The binding site on this bacterial YebG family protein poses a mixed chemical problem. Its helices and loops present a long strip of isoleucine, leucine, valine and phenylalanine, bordered by charged side chains and exposed backbone. A binder has to cover the nonpolar surface while leaving the neighboring polar groups either paired or in water.

Target sequence: MAVITKYVVVRNGVELDKEFLVKKEAEAYDKMLDAAENLAAFIKDRDLDIELEDSTVDAISVFLAKNGPEVVRILKGLKPMEAPAKKPQAKNGETQEVAVKKKAPAAKTGPKGK

The starting design is a 65-residue minibinder that meets the site mainly through its first two helices and the loop after them.

Starting sequence: SRYERAARFLLAAHEEIKAMGNPRMARQARAFLLYLYDEFARGFPDDDEREARRQRRRLERLLSQ

Here is the predicted structure of the unmutated complex.
Amino acid sequence: MAVITKYVVVRNGVELDKEFLVKKEAEAYDKMLDAAENLAAFIKDRDLDIELEDSTVDAISVFLAKNGPEVVRILKGLKPMEAPAKKPQAKNGETQEVAVKKKAPAAKTGPKGK
Amino acid sequence: SRYERAARFLLAAHEEIKAMGNPRMARQARAFLLYLYDEFARGFPDDDEREARRQRRRLERLLSQ
């Protein structure tokens, strides 16, 4: 007889159906879902002329988060712009430049910090 | 090309969404994925407009399947 340990991710009090045999994999999945939530919020904050139900945004966000390394490879081909890489373009045309003054409290510490 | 890489990535996203079995979701994703392609292509530093349009047209065709 053997003992098997399984890990599940709990989000907002709800256990997800996916089970993991390795704790680190469950933790990585949880972090991926955090990224997906951030992406979904970003997409929903765009004022797109595209009808997107929450479930559709969630599916796209999860795919992007699961494939983050490939997204990064694609994004490395972009020149620095005022908007995030997945910006819809709800509003501006005006480059925010951030070029300068207030770098501040940016949550984005700059992954290019290397 | 990076246009082809971006298009292929977005097509893969669509295929995974289609596999979920919700035609409405796949249809909505198509428009957004094309929007994403256009944003990626606009940001690329090279000015290969011919390749950009070629890959966009191919992506749009494949997303319509």

All structures here are predictions, and every change in binding is calculated from them rather than measured. Each variant is made from, and compared with, the current lead, meaning the best design so far. Mutations always refer to the binder.

## Variant 1: position 28

With p.Gln28Arg, computed binding goes down. In the starting design, Gln28 on helix 2 rests against target Leu52, Glu53 and Thr56, forming hydrogen bonds to Thr56 and the Glu53 backbone. The variant cannot be placed reliably on the target. Although an acidic residue is nearby, arginine is probably too long to reproduce the hydrogen bonds of the amide.

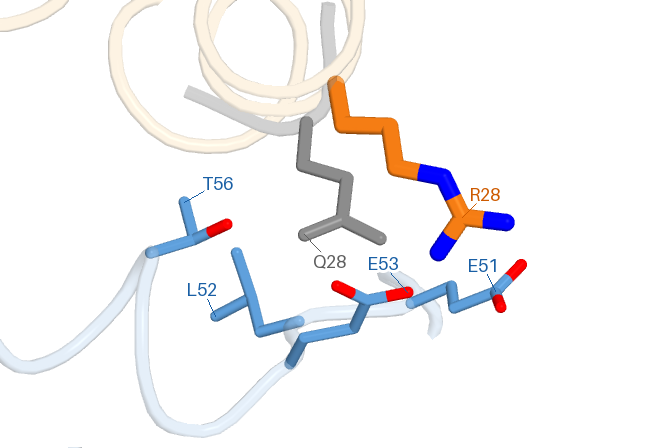
The p.Gln28Arg variant is overlaid on the earlier pose near target Leu52, Glu53 and Thr56, with the old side chain gray, the new one orange and target residues blue. Throughout, dashed lines are the polar contacts of just the one model drawn; the text counts only contacts that most of the models share.

## Variant 2: position 2

The mutation p.Arg2Met is predicted to be advantageous. Arg2, at the start of helix 1, contacts target Gly77 and hydrogen-bonds to its backbone, whereas methionine only grazes target Arg73, Ile74 and Gly77. These contacts do not explain the gain, though removing a positive charge near target Arg73 may relieve repulsion. This variant becomes the current lead.

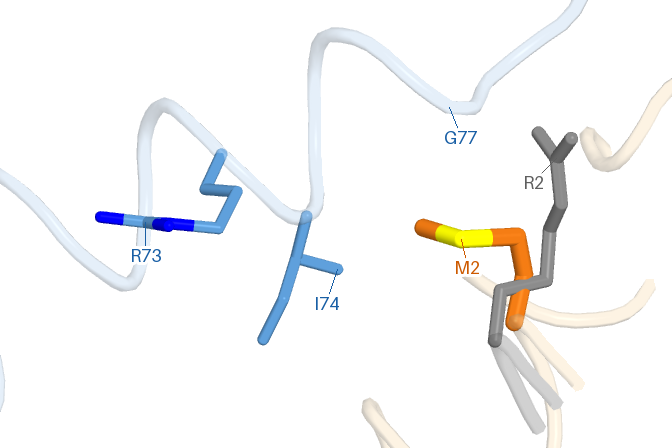
The p.Arg2Met site is shown with target Arg73, Ile74 and Gly77.

## Variant 3: position 9

Computed binding goes down sharply with p.Phe9Lys. Phe9 projects from helix 1 into a patch formed by target Phe63, Leu64, Asn67, Glu70, Val71 and Ile74. No dependable pose emerges for the lysine variant. The likely cost is twofold: a broad aromatic surface is lost, and a charge is directed into a largely nonpolar setting.

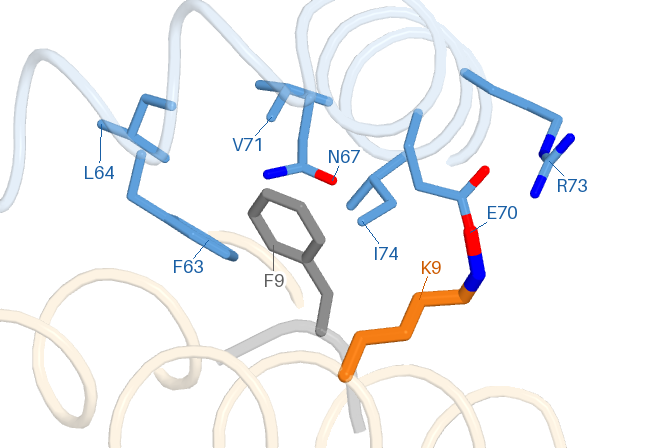
Target Phe63, Leu64, Val71 and Ile74 surround the p.Phe9Lys site.

## Variant 4: positions 2 and 40

The pair p.Met2Tyr + p.Phe40Met is predicted to be damaging. Tyr2 settles against target Gly77, but on helix 2 the firm contact of Phe40 with target Ile74 and Leu75 gives way to a methionine that merely brushes them and Leu78. Binder Arg5 also loses its contact with target Arg73, and binder Gly43 its backbone hydrogen bond with target Lys79. Looser packing at this end is a plausible cause, but neither mutation can be singled out.

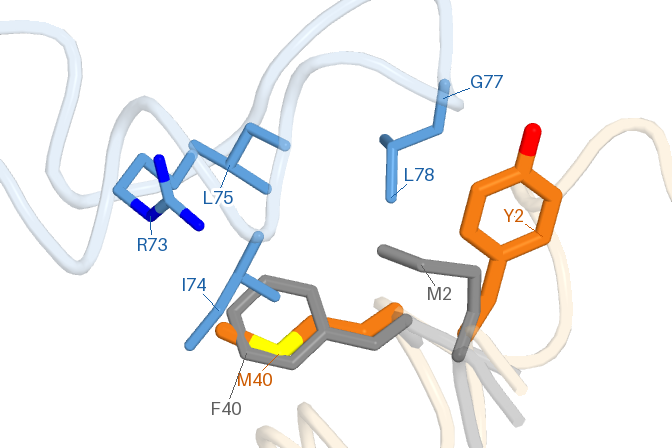
The p.Met2Tyr + p.Phe40Met sites appear with target Arg73, Ile74, Leu75, Gly77 and Leu78.

## Variant 5: position 32

The mutation p.Phe32Val is predicted to be tolerated, with essentially no change. Phe32 on helix 2 lies against target Ile43, Leu48, Ile50, Leu52 and Ile60, and valine reaches all but Ile50. Contacts elsewhere shift both ways: binder Arg5 trades target Arg73 for Pro80 and the Leu78 backbone, for example, while binder Gly43 loses its hydrogen bond. A smaller nonpolar side chain appears sufficient here, but the current lead keeps Phe32.

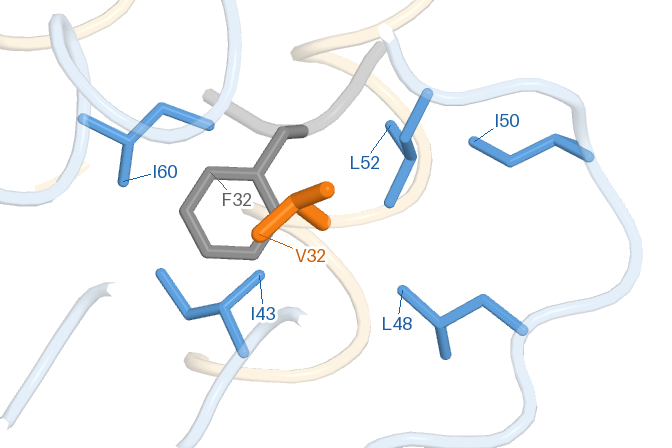
The p.Phe32Val site faces target Ile43, Leu48, Ile50, Leu52 and Ile60.

## Variant 6: positions 24 and 45

With p.Arg24Lys + p.Pro45Arg, computed binding goes up substantially. Lys24 on helix 2 preserves the contact and salt bridge that arginine makes with target Glu53. In the loop, Pro45 simply leans on target Leu78 and Lys79, whereas Arg45 keeps the Lys79 contact, pairs its backbone with that of target Gly77, and hydrogen-bonds to the Leu78 backbone. Binder Met2, Ile17 and Gln28 also gain contacts with target Ile74, Ala59 and Glu51, respectively.

Proline has no backbone NH and restricts the chain, so replacing it may let the loop fit the target's exposed backbone. That is an inference, since the mutations arrive together. Both are carried into the current lead.

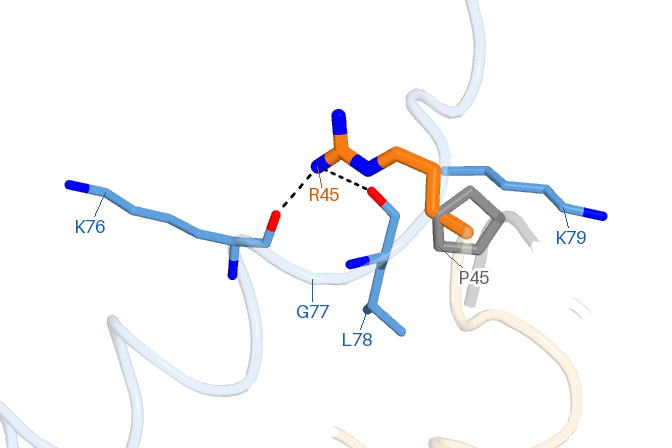
The p.Pro45Arg site is shown beside target Gly77, Leu78 and Lys79.

## Variant 7: positions 9 and 45

Combining p.Phe9Ala + p.Arg45Thr is predicted to be severely damaging. The variant has no trustworthy placement, leaving only the old contacts as a guide. Alanine removes the ring that covers the patch around target Phe63 and Val71, and threonine may disturb the loop's hydrogen bonds to target Gly77 and Leu78. The result agrees with p.Phe9Lys in suggesting that the ring matters, although the loop mutation may contribute.

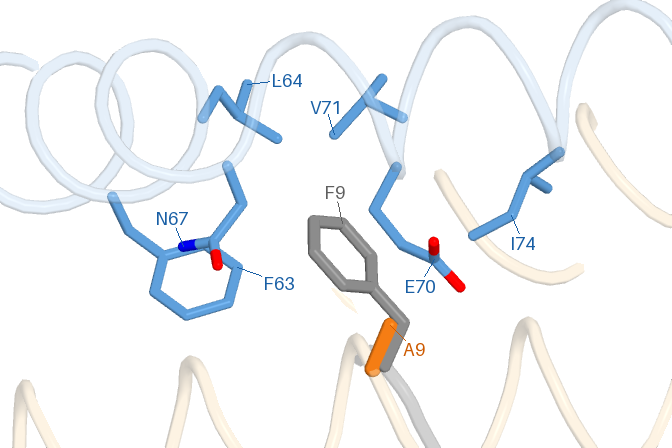
The p.Phe9Ala site appears among target Phe63, Leu64, Asn67, Glu70, Val71 and Ile74.

## Variant 8: position 40

Computed binding goes up with p.Phe40Leu. Phenylalanine contacts target Ile74 and Leu75, while leucine keeps Ile74 and exchanges Leu75 for Leu78. Both side chains are hydrophobic, so the benefit probably comes from shape, with the smaller, branched leucine fitting this aliphatic corner more comfortably. Leu40 joins the current lead.

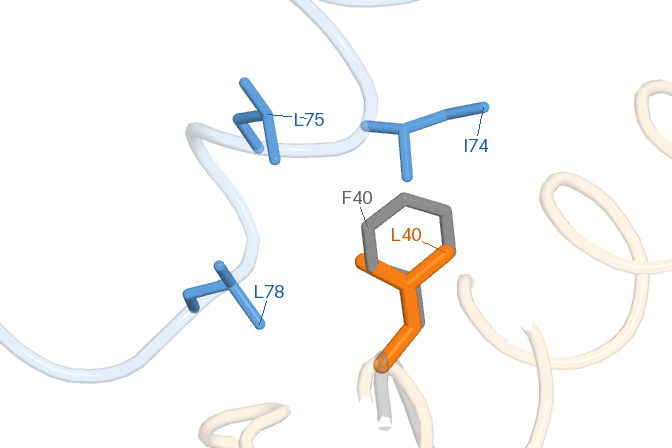
Target Ile74, Leu75 and Leu78 are drawn around p.Phe40Leu.

## Variant 9: position 28

For p.Gln28Phe, computed binding goes down by a wide margin. In the current lead, Gln28 fits against target Glu51, Leu52, Glu53 and Thr56 and still hydrogen-bonds to the last two. The phenylalanine variant yields no convincing complex. Its ring cannot make those bonds and may crowd the target loop, which, together with the arginine result, suggests that both size and hydrogen-bond geometry matter.

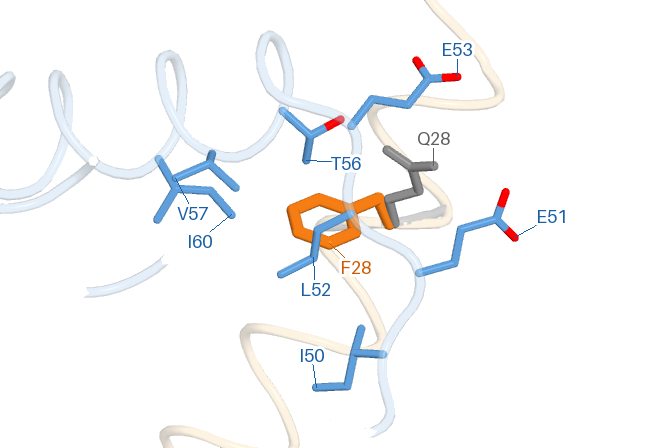
The p.Gln28Phe variant is superimposed on the earlier pose near target Glu51, Leu52, Glu53 and Thr56.

## Variant 10: positions 31 and 45

The combination p.Ala31Pro + p.Arg45Asp is predicted to be damaging. Pro31 presses on target Ile50, which alanine hardly reaches, but proline tends to distort a helix. Asp45 retains the backbone pairing with target Gly77 and the Lys79 contact, yet loses the hydrogen bond to Leu78. Binder Phe32 gains contact with target Ile50, while binder Ile17 and Lys24 lose their packing against target Ala59 and Glu53. Strain in helix 2, the missing hydrogen bond or both could be responsible.

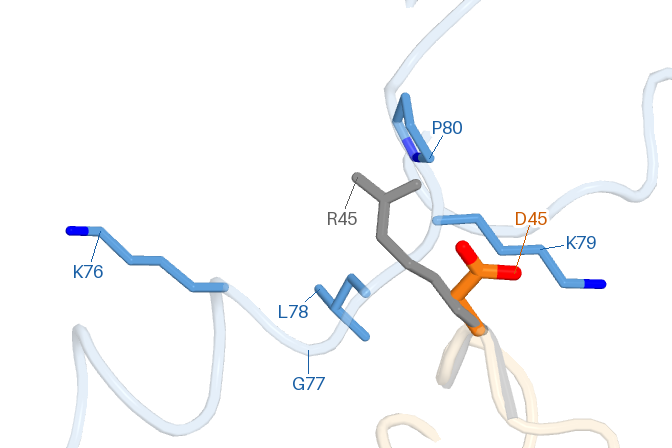
The p.Arg45Asp site lies beside the target segment from Lys76 to Pro80.

## Variant 11: position 42

Computed binding stays about level with p.Arg42Asp. Neither side chain makes a lasting contact with the target from this position late in helix 2, which probably explains why even a charge reversal has so little effect. The current lead retains Arg42.

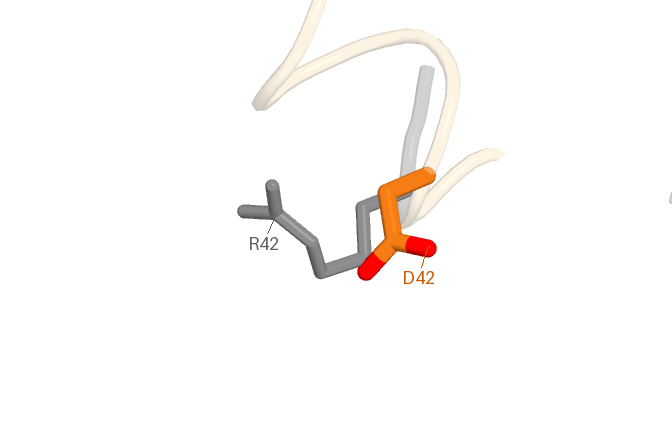
The p.Arg42Asp site is shown with no target residue close enough to draw.

## Variant 12: positions 25 and 43

Together, p.Met25Glu + p.Gly43Ala are predicted to be highly damaging. Met25 on helix 2 covers target Ser55 and Thr56, and Gly43, at the end of that helix, shares a backbone hydrogen bond with target Lys79. How the variant would dock is uncertain. Glutamate may place an unpaired charge in the interface, and alanine may disfavor a backbone turn that glycine permits, but their effects cannot be separated.

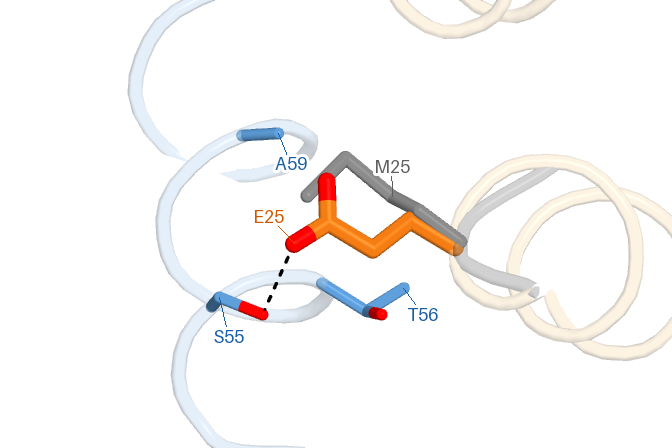
The p.Met25Glu site is drawn with target Ser55, Thr56 and Ala59.

## Variant 13: position 32

With p.Phe32Ser, computed binding goes down steeply. Phe32 in the current lead sits among target Ile43, Leu48, Leu52 and Ile60, and the serine variant has no well-defined pose. Valine is tolerated here in an earlier lead, so aromaticity itself seems dispensable. Serine is probably too small and polar to cover this hydrophobic cluster.

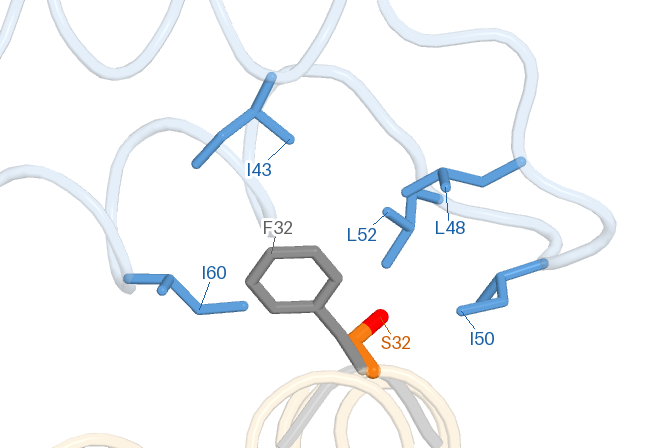
The p.Phe32Ser variant is overlaid on the earlier pose among target Ile43, Leu48, Ile50, Leu52 and Ile60.

## Variant 14: positions 5 and 45

The pair p.Arg5Glu + p.Arg45Pro is predicted to be strongly damaging. Arg5 on helix 1 forms a salt bridge with target Glu70 and lies along Ile74 and the like-charged Arg73. Glu5 bridges to Arg73 instead, but gives up the other interactions. Pro45 touches target Leu78 without the hydrogen bonds or Lys79 contact of Arg45, and binder Met2 loses target Gly77. The result fits a role for hydrogen bonding at position 45 without isolating it, and the new salt bridge evidently does not offset the losses.

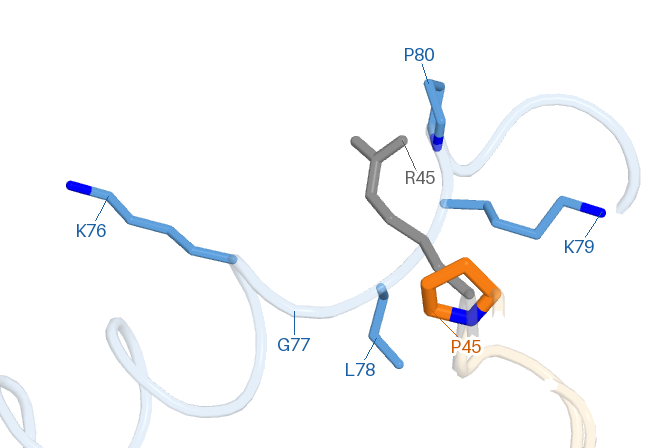
The p.Arg45Pro site is shown next to target Gly77, Leu78 and Lys79.

## Variant 15: positions 6 and 40

Computed binding goes down with p.Ala6Glu + p.Leu40Phe. Ala6 on helix 1 scarcely meets target Ile74, whereas glutamate rests against it, bringing a charge close to a nonpolar side chain. Phe40 keeps target Ile74 and switches from Leu78 back to Leu75. Because this reverses the favorable mutation of variant 8, it could account for the decline, and the effect of Glu6 remains unresolved.

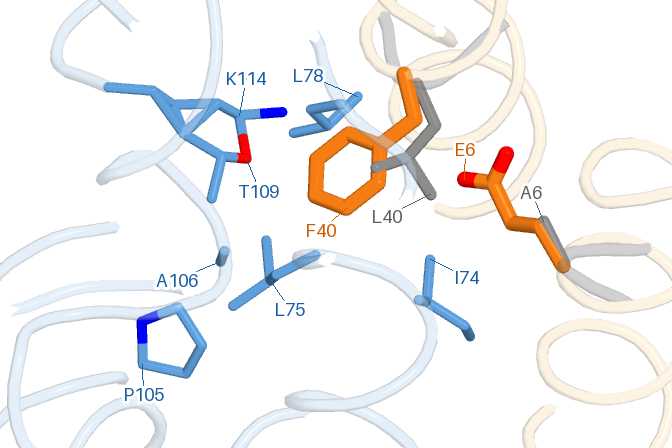
The p.Ala6Glu + p.Leu40Phe sites appear near target Ile74, Leu75 and Leu78, with the old binder laid onto the new pose.

## Variant 16: position 48

The mutation p.Asp48Ser is predicted to be tolerated, with no clear gain or loss. This binder loop position has no persistent target contact as either aspartate or serine, so its charge seems to matter little. The current lead is unchanged.

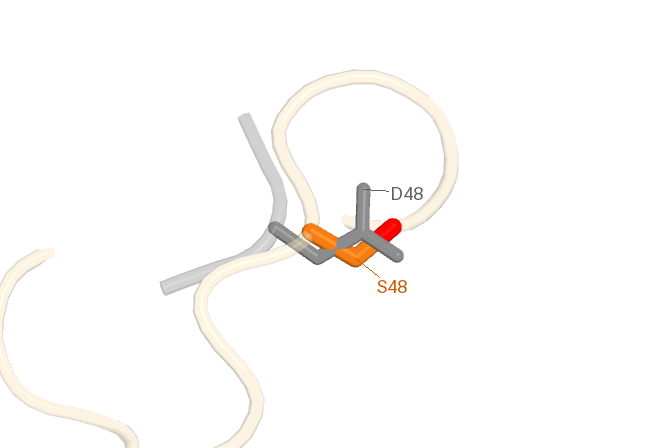
The p.Asp48Ser site is shown without target residues, as none is near enough to draw.

## The final design and the target's preferences

The best design overall is variant 8, which carries p.Arg2Met + p.Arg24Lys + p.Phe40Leu + p.Pro45Arg. Its computed binding is far above that of the starting design, and its interface is predicted with confidence.

Final sequence: SMYERAARFLLAAHEEIKAMGNPKMARQARAFLLYLYDELARGFRDDDEREARRQRRRLERLLSQ

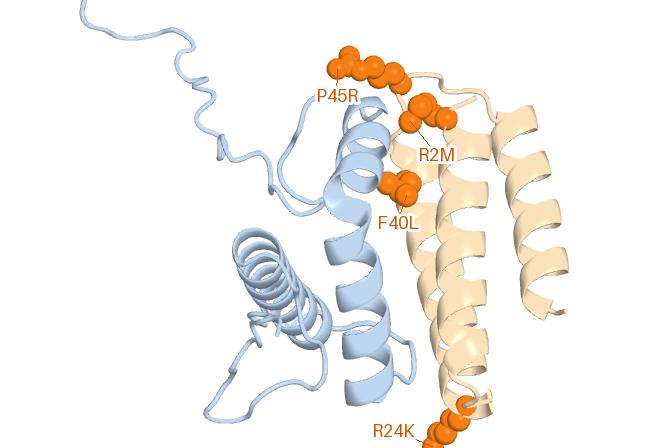
The whole final complex shows the target in pale blue and the binder in pale orange, with side chains that differ from the start as orange spheres.

The predictions favor a binder that covers the target's nonpolar strip with hydrophobic side chains of suitable shape. Binder Phe9 supplies a large ring for the patch around target Phe63, Val71 and Ile74. Position 32 accepts phenylalanine or valine against target Ile43, Leu48, Leu52 and Ile60, and position 40 does better with leucine than phenylalanine. At position 2, near target Arg73, methionine is preferred to arginine.

Along the edges, the predictions favor well-placed polar groups. Binder Gln28, bonded to target Thr56 and the Glu53 backbone, has the most direct support. Evidence from paired mutations also favors keeping binder Arg45 against the backbone of target Gly77 and Leu78, along with binder Arg5, Lys24, Met25 and Gly43. Positions 42 and 48 appear to allow variation.

The changes to avoid, by these predictions, are lysine at position 9, serine at position 32, and bulky replacements for Gln28. With less certainty, the same applies to alanine at position 9, proline at position 31 or 45, and new acidic side chains within the contact surface.